The target is phosphomevalonate kinase from Microvirga.

Target sequence: MTTFKIKSFADLEACFDEITEERLQDTARLLSSKGATDEEIRAEIAIQRQQFDRVKAEATGTARRGGESLQ

Starting nanobody binder, numbered sequentially along its chain: EVQLVESGGGLVQPGGSLRLSCAASGRTDSIFSMGWFRQAPGKGRELVASILTKNGDTYYPDSVEGRFTISRDNAKRMVYLQMNSLRAEDTAVYYCAAFALPPGGPMESYWGQGTQVTVSS

Folding the sequences together gives this model.
Amino acid sequence: MTTFKIKSFADLEACFDEITEERLQDTARLLSSKGATDEEIRAEIAIQRQQFDRVKAEATGTARRGGESLQ
Amino acid sequence: EVQLVESGGGLVQPGGSLRLSCAASGRTDSIFSMGWFRQAPGKGRELVASILTKNGDTYYPDSVEGRFTISRDNAKRMVYLQMNSLRAEDTAVYYCAAFALPPGGPMESYWGQGTQVTVSS
């Protein structure tokens, strides 16, 4: 097993952003192949992006005012 | 439907070491990241170690860098946190978390129940 260190918090955030954008693109492509309209695709992407943002905040420990105290 | 169970917490003297374990069960194939978090009384939950399953990249905040090491079993069902040079300020409940991207589904997060670590003379 190879272990690497991400140099900064911004690097950690970027990793989650890459994963998010890759999945959203896959979702859009799949929906388009099934005949979804642009409006239907945009609506589903917006729902999924909101969920991804919530999970990213959990994964990076960035709770500003939502549920956890901050310094 | 991922279940996480932490173990290995306890009472230890300053300067000591502990190894926390996190056993994952259920649908673990879609987990892309796991992490350890901690929460001291009266404080927010903070990230102390993160690992990506794809390439094994890790992240540590400055407060634990050089003292804590996250690692994953080759079978990908266990994650560990090796904690060395423990200090009183490391006292907290430690949580294992997993972040998953199931096929066709939204991103999901899973959390264990927590294990208490107390660093005291």

All structures and binding effects described here are computed predictions, not laboratory measurements.

## Arginine at positions 32 and 99

With arginine in place of both Phe32 and Phe99 of the binder, predicted engagement of the target wanes sharply. Phe32, in CDR1, lies against target Phe16 and Ile19, while Phe99, in CDR3, covers target Val55, Glu58 and Ala59. The variant finds no reliable pose. Charge may suit these largely nonpolar patches poorly, but the pair does not reveal which swap is responsible.

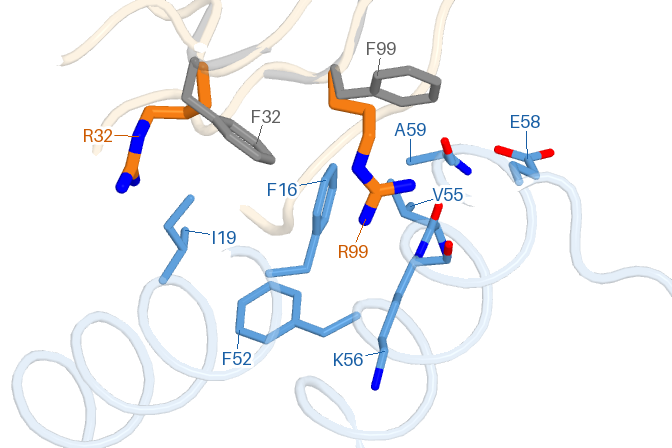
Arg32 and Arg99 overlaid on the earlier pose near target Phe16, Ile19, Val55 and Glu58, with old side chains gray, new ones orange and target residues blue. Only one of the repeated predictions is pictured each time, with dashes for its possible hydrogen bonds; the text follows the consensus of the predictions, so the two can differ.

## Tryptophan at position 59

Tryptophan in place of the binder's Tyr59 is predicted to leave binding about the same. The larger CDR2 ring keeps target Ile6, Ser8 and Phe9 but loses Leu12, and binder Phe99 slips off target Val55. Extra bulk brings no evident benefit, so the starting design remains the baseline.

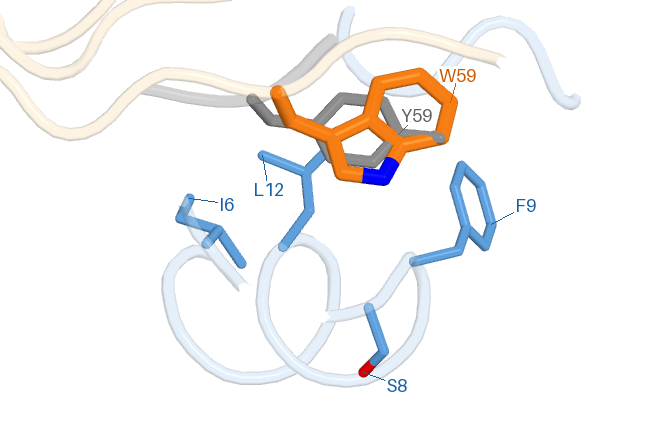
Tryptophan replacing Tyr59 beside target Ile6, Ser8, Phe9 and Leu12.

## Arginine at position 109

The computed outcome for arginine in place of binder Ser109 is a large loss. This CDR3 serine hydrogen-bonds to target Glu58. Arginine might seem a natural partner for glutamate, yet no dependable pose emerges, perhaps because the site suits only a short hydrogen-bond donor.

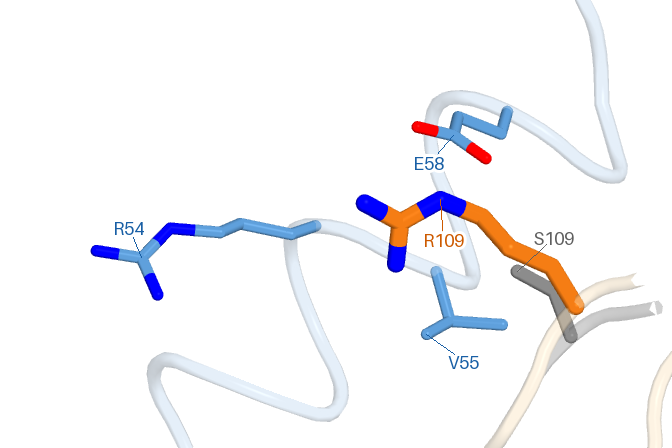
Arginine replacing Ser109 near target Arg54, Val55 and Glu58.

## Serine at position 103

With serine in place of Pro103 in CDR3, the variant is likely to bind about as well as the baseline. Either residue only grazes target Arg23, so little seems to be at stake. Binder Asn55 gains a hydrogen bond to the backbone of target Phe4, but the swap is not kept.

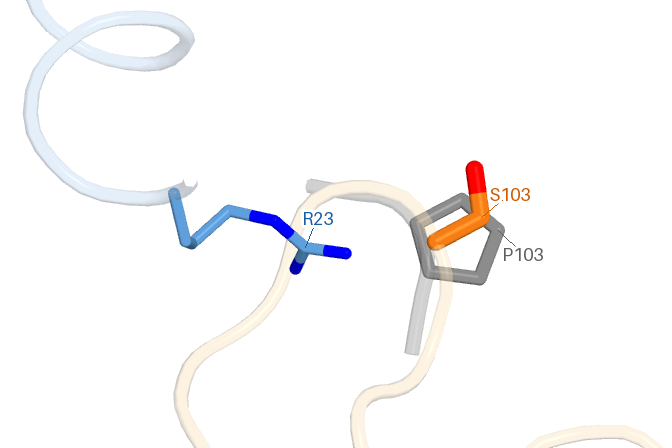
Serine replacing Pro103 beside target Arg23.

## Leucine at positions 32 and 103

Leucine in place of both binder Phe32 and Pro103 brings neither gain nor loss in predicted binding. Leu32 keeps target Phe16 but gives up Ile19, while Leu103 reaches target Asp26 and Leu30. Binder Ser33 also meets target Phe16, and binder Asp57 bonds to the target backbone at Phe4. The changes may offset one another, and the baseline stands.

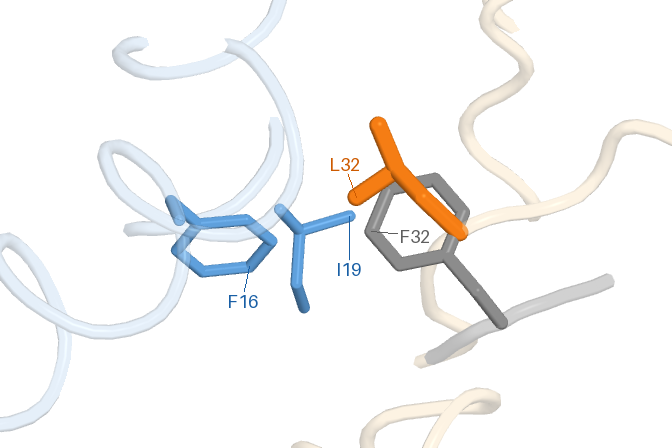
Leucine replacing Phe32 near target Phe16 and Ile19.

## Aspartate at position 52

The modelled verdict on aspartate in place of binder Leu52 is reduced binding. This CDR2 leucine rests on target Cys15, and the variant has no trustworthy pose. A carboxylate pressed against a nonpolar surface would shed water without compensation, a plausible reason for the loss.

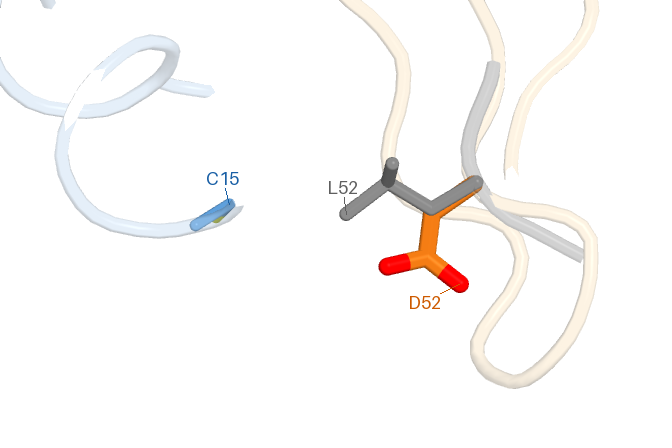
Aspartate replacing Leu52, overlaid on the earlier pose beside target Cys15.

## Glycine at 59 and methionine at 99

With glycine in place of binder Tyr59 and methionine in place of Phe99, predicted engagement falls steeply. Two rings disappear, one from the target's Ile6, Ser8, Phe9 and Leu12, the other from its Val55, Glu58 and Ala59. No convincing pose remains, and the cost cannot be divided between the swaps.

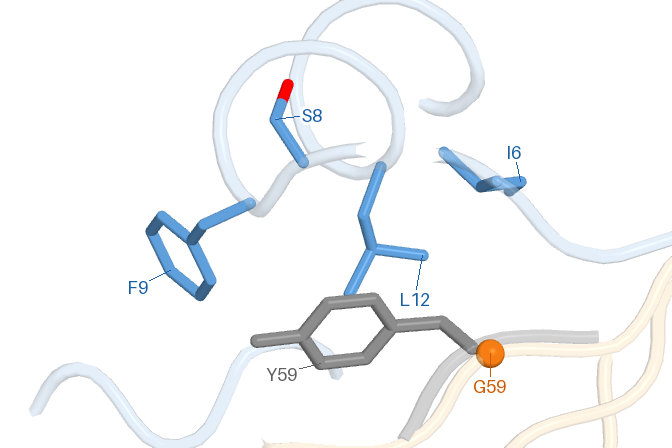
Glycine replacing Tyr59, overlaid on the earlier pose near target Ile6, Ser8, Phe9 and Leu12.

## Leucine at position 107

Leucine in place of the binder's Met107 is predicted to weaken binding. The CDR3 methionine fits against target Phe52 and Val55, whereas the variant's placement is uncertain. Both side chains are hydrophobic, so shape probably matters: a flexible, unbranched chain may settle where a branched one cannot.

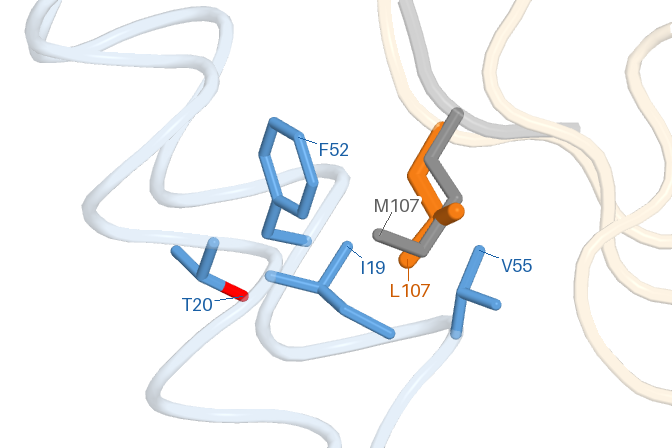
Leucine replacing Met107 among target Ile19, Thr20, Phe52 and Val55.

## Leucine at position 58

For leucine in place of binder Thr58, the computed outcome is a gain. The CDR2 threonine only brushes target Ile6, while the leucine forms a backbone-to-backbone hydrogen bond with target Lys7. Since this bond uses main-chain atoms, the side chain presumably helps indirectly, by seating the target's N-terminal loop along CDR2. This variant becomes the baseline.

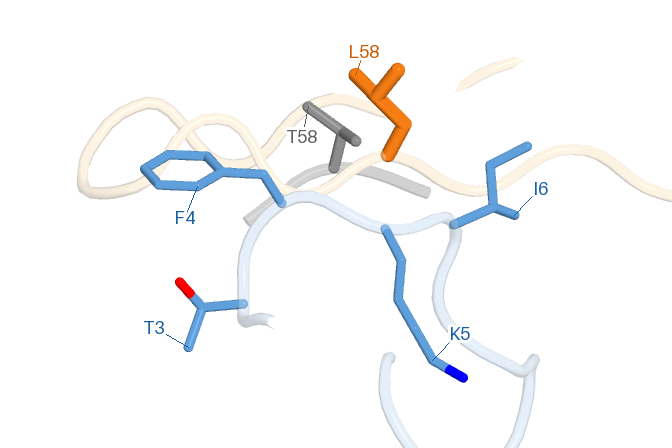
Leucine replacing Thr58 alongside target Thr3, Phe4, Lys5 and Ile6.

## Valine at 58 and threonine at 59

With valine in place of binder Leu58 and threonine in place of Tyr59, the variant is expected to bind about as well as the baseline. Val58 lies on target Phe4 and Ile6 and pairs with the backbone of Lys5 and Lys7. Thr59 loses target Ser8, keeps Phe9 and Leu12, and bonds to the Lys7 backbone. Binder Leu47 and Pro61 also meet target Phe9. The ring at 59 thus appears dispensable in this combination, but the swaps are not kept.

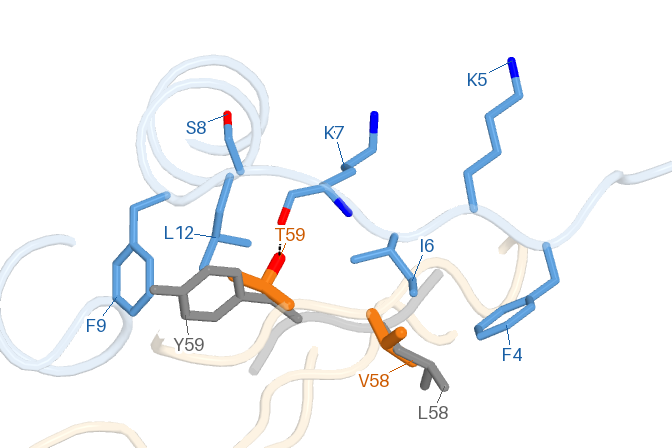
Val58 and Thr59 replacing leucine and tyrosine along target Phe4 to Phe9 and Leu12.

## Valine at position 109

Valine in place of binder Ser109 binds far worse in the prediction. The hydrogen bond to target Glu58 disappears, and the binder adopts a different pose, with valine against target Leu12, Phe16 and Ala59. Together with the arginine result, this suggests that the site needs both small size and a polar group.

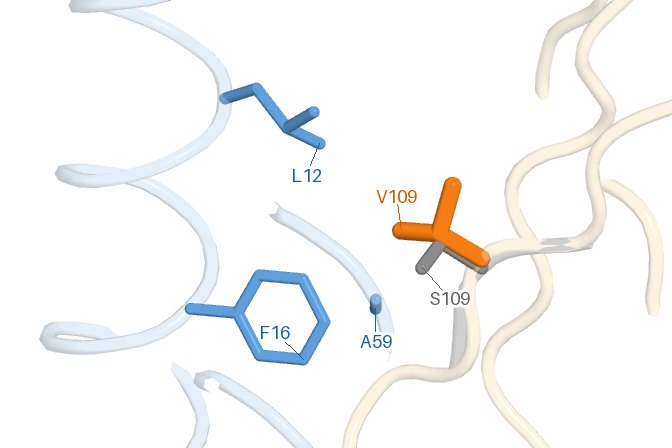
Valine replacing Ser109 near target Leu12, Phe16 and Ala59, with the old binder overlaid on the new pose.

## Arginine at position 104

The modelled verdict on arginine in place of binder Gly104 is improved binding. The CDR3 glycine hardly reaches target Arg23, whereas arginine lies against target Leu30, and binder Pro106 gains contact with target Gln48. With no salt bridge appearing, the benefit probably comes from added packing by arginine's long carbon chain. This variant is the new baseline.

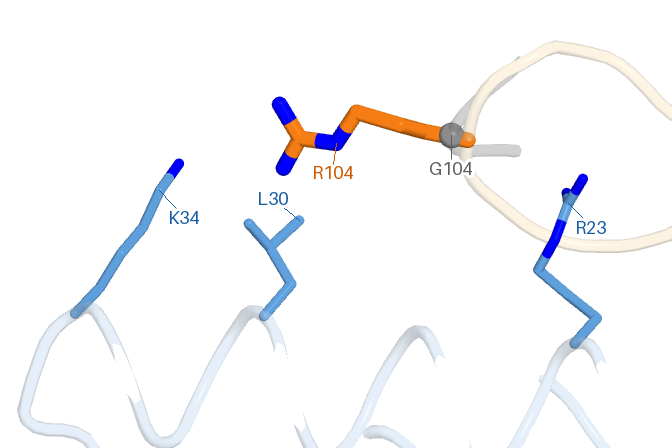
Arginine replacing Gly104 near target Arg23, Leu30 and Lys34.

## Lysine at 32 and aspartate at 56

With lysine in place of binder Phe32 and aspartate in place of Gly56, predicted engagement intensifies greatly. Lys32 keeps target Ile19 but leaves Phe16, which binder Ser33 now touches. Asp56, like the glycine, only skims target Phe4. Nearby, binder Leu52 gains target Lys7, and binder Asp57 gains target Lys5. Added negative charge may suit this lysine-bearing loop, but the contacts do not explain so large a gain, and neither swap can be credited alone. Both enter the baseline.

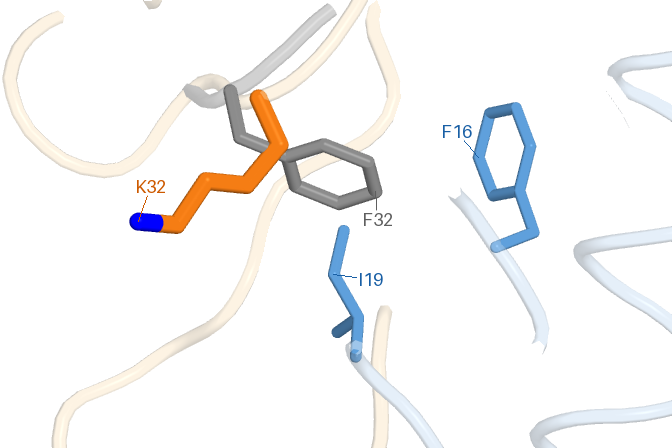
Lysine replacing Phe32 near target Phe16 and Ile19.

## Tyrosine at position 58

Tyrosine in place of binder Leu58 is predicted to leave binding essentially unchanged. Leucine now rests on target Phe4 and Ile6 and pairs with the backbone of Lys5 and Lys7. Tyrosine lies on Thr3, Phe4 and Lys5 and pairs with Phe4 and Ile6 instead. The target loop seems able to slide by one residue at little cost. Leucine stays.

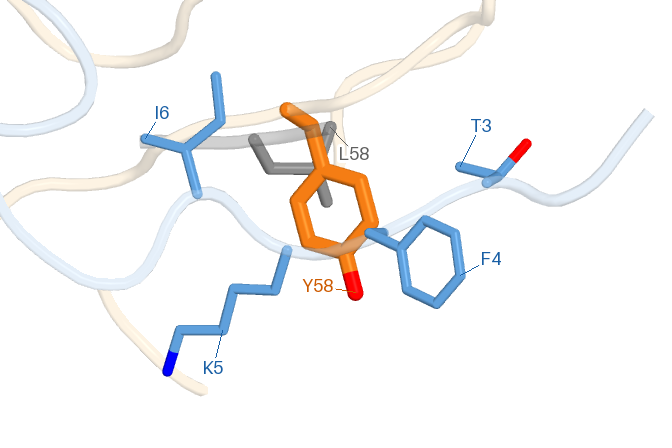
Tyrosine replacing Leu58 alongside target Thr3, Phe4, Lys5 and Ile6.

## Leucine at position 99

The computed outcome for leucine in place of binder Phe99 is a large loss. Leucine keeps target Val55 and Ala59 but trades Glu58 for Phe16. The pose shifts, and binder Leu52 and Asp57 lose target Lys7. Hydrophobicity alone appears insufficient here; the broad, flat ring may fix the binder's position on the helix.

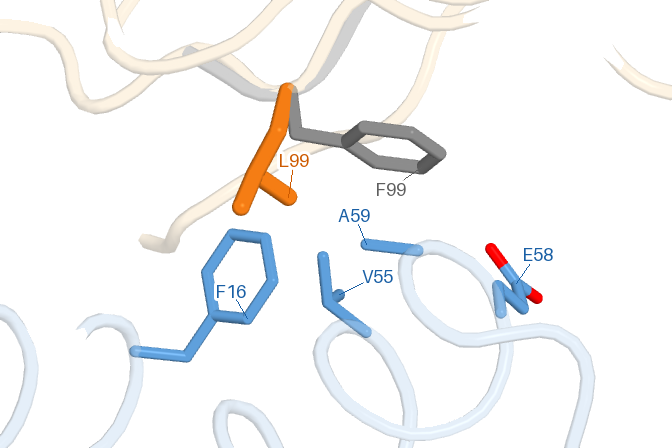
Leucine replacing Phe99 among target Phe16, Val55, Glu58 and Ala59.

## Arginine at position 99

With arginine in place of binder Phe99, the variant is likely to bind far less avidly than the baseline. No reliable pose replaces the ring's contacts with target Val55, Glu58 and Ala59. Losing the ring probably outweighs any attraction to Glu58, and this swap alone could account for the loss seen when it accompanied Arg32.

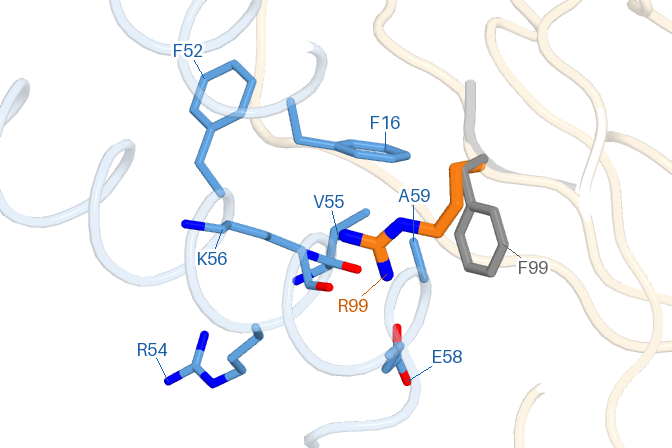
Arginine replacing Phe99, overlaid on the earlier pose near target Val55, Glu58 and Ala59.

## What the predictions favor

The best design carries Lys32, Asp56, Leu58 and Arg104. It has a confidently modelled interface and is predicted to bind far better than the starting nanobody.

Final sequence: EVQLVESGGGLVQPGGSLRLSCAASGRTDSIKSMGWFRQAPGKGRELVASILTKNDDLYYPDSVEGRFTISRDNAKRMVYLQMNSLRAEDTAVYYCAAFALPPRGPMESYWGQGTQVTVSS

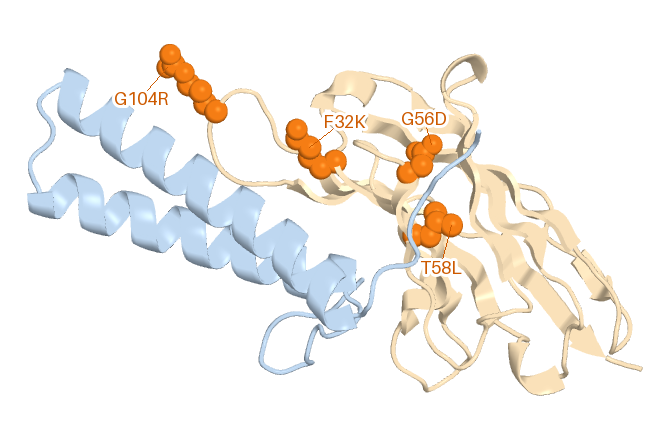
The final complex, with the target pale blue, the binder pale orange and side chains that differ from the start as orange spheres.

On the target's helices, the predictions favor phenylalanine at binder position 99 over target Val55, Glu58 and Ala59, with serine at 109 bonding to Glu58. They also favor flexible methionine at 107 against target Phe16, Ile19, Phe52 and Val55, and nonpolar leucine at 52 against target Cys15. The CDR3 backbone bonds to target Arg23, and arginine at 104 reaches target Leu30 despite the like charge of Lys34 nearby.

Along the target's N-terminal loop, they favor backbone pairing through binder position 58, where leucine outperforms threonine and tyrosine does about as well as leucine. Binder Asp57 adds a salt bridge to target Lys7, and Lys32 and Asp56 are favored as a pair. Binder positions 59 and 103 allow some variety. The swaps to avoid are those that remove the ring at 99, put a long or nonpolar side chain at 109, branch the chain at 107, or place an acid at 52.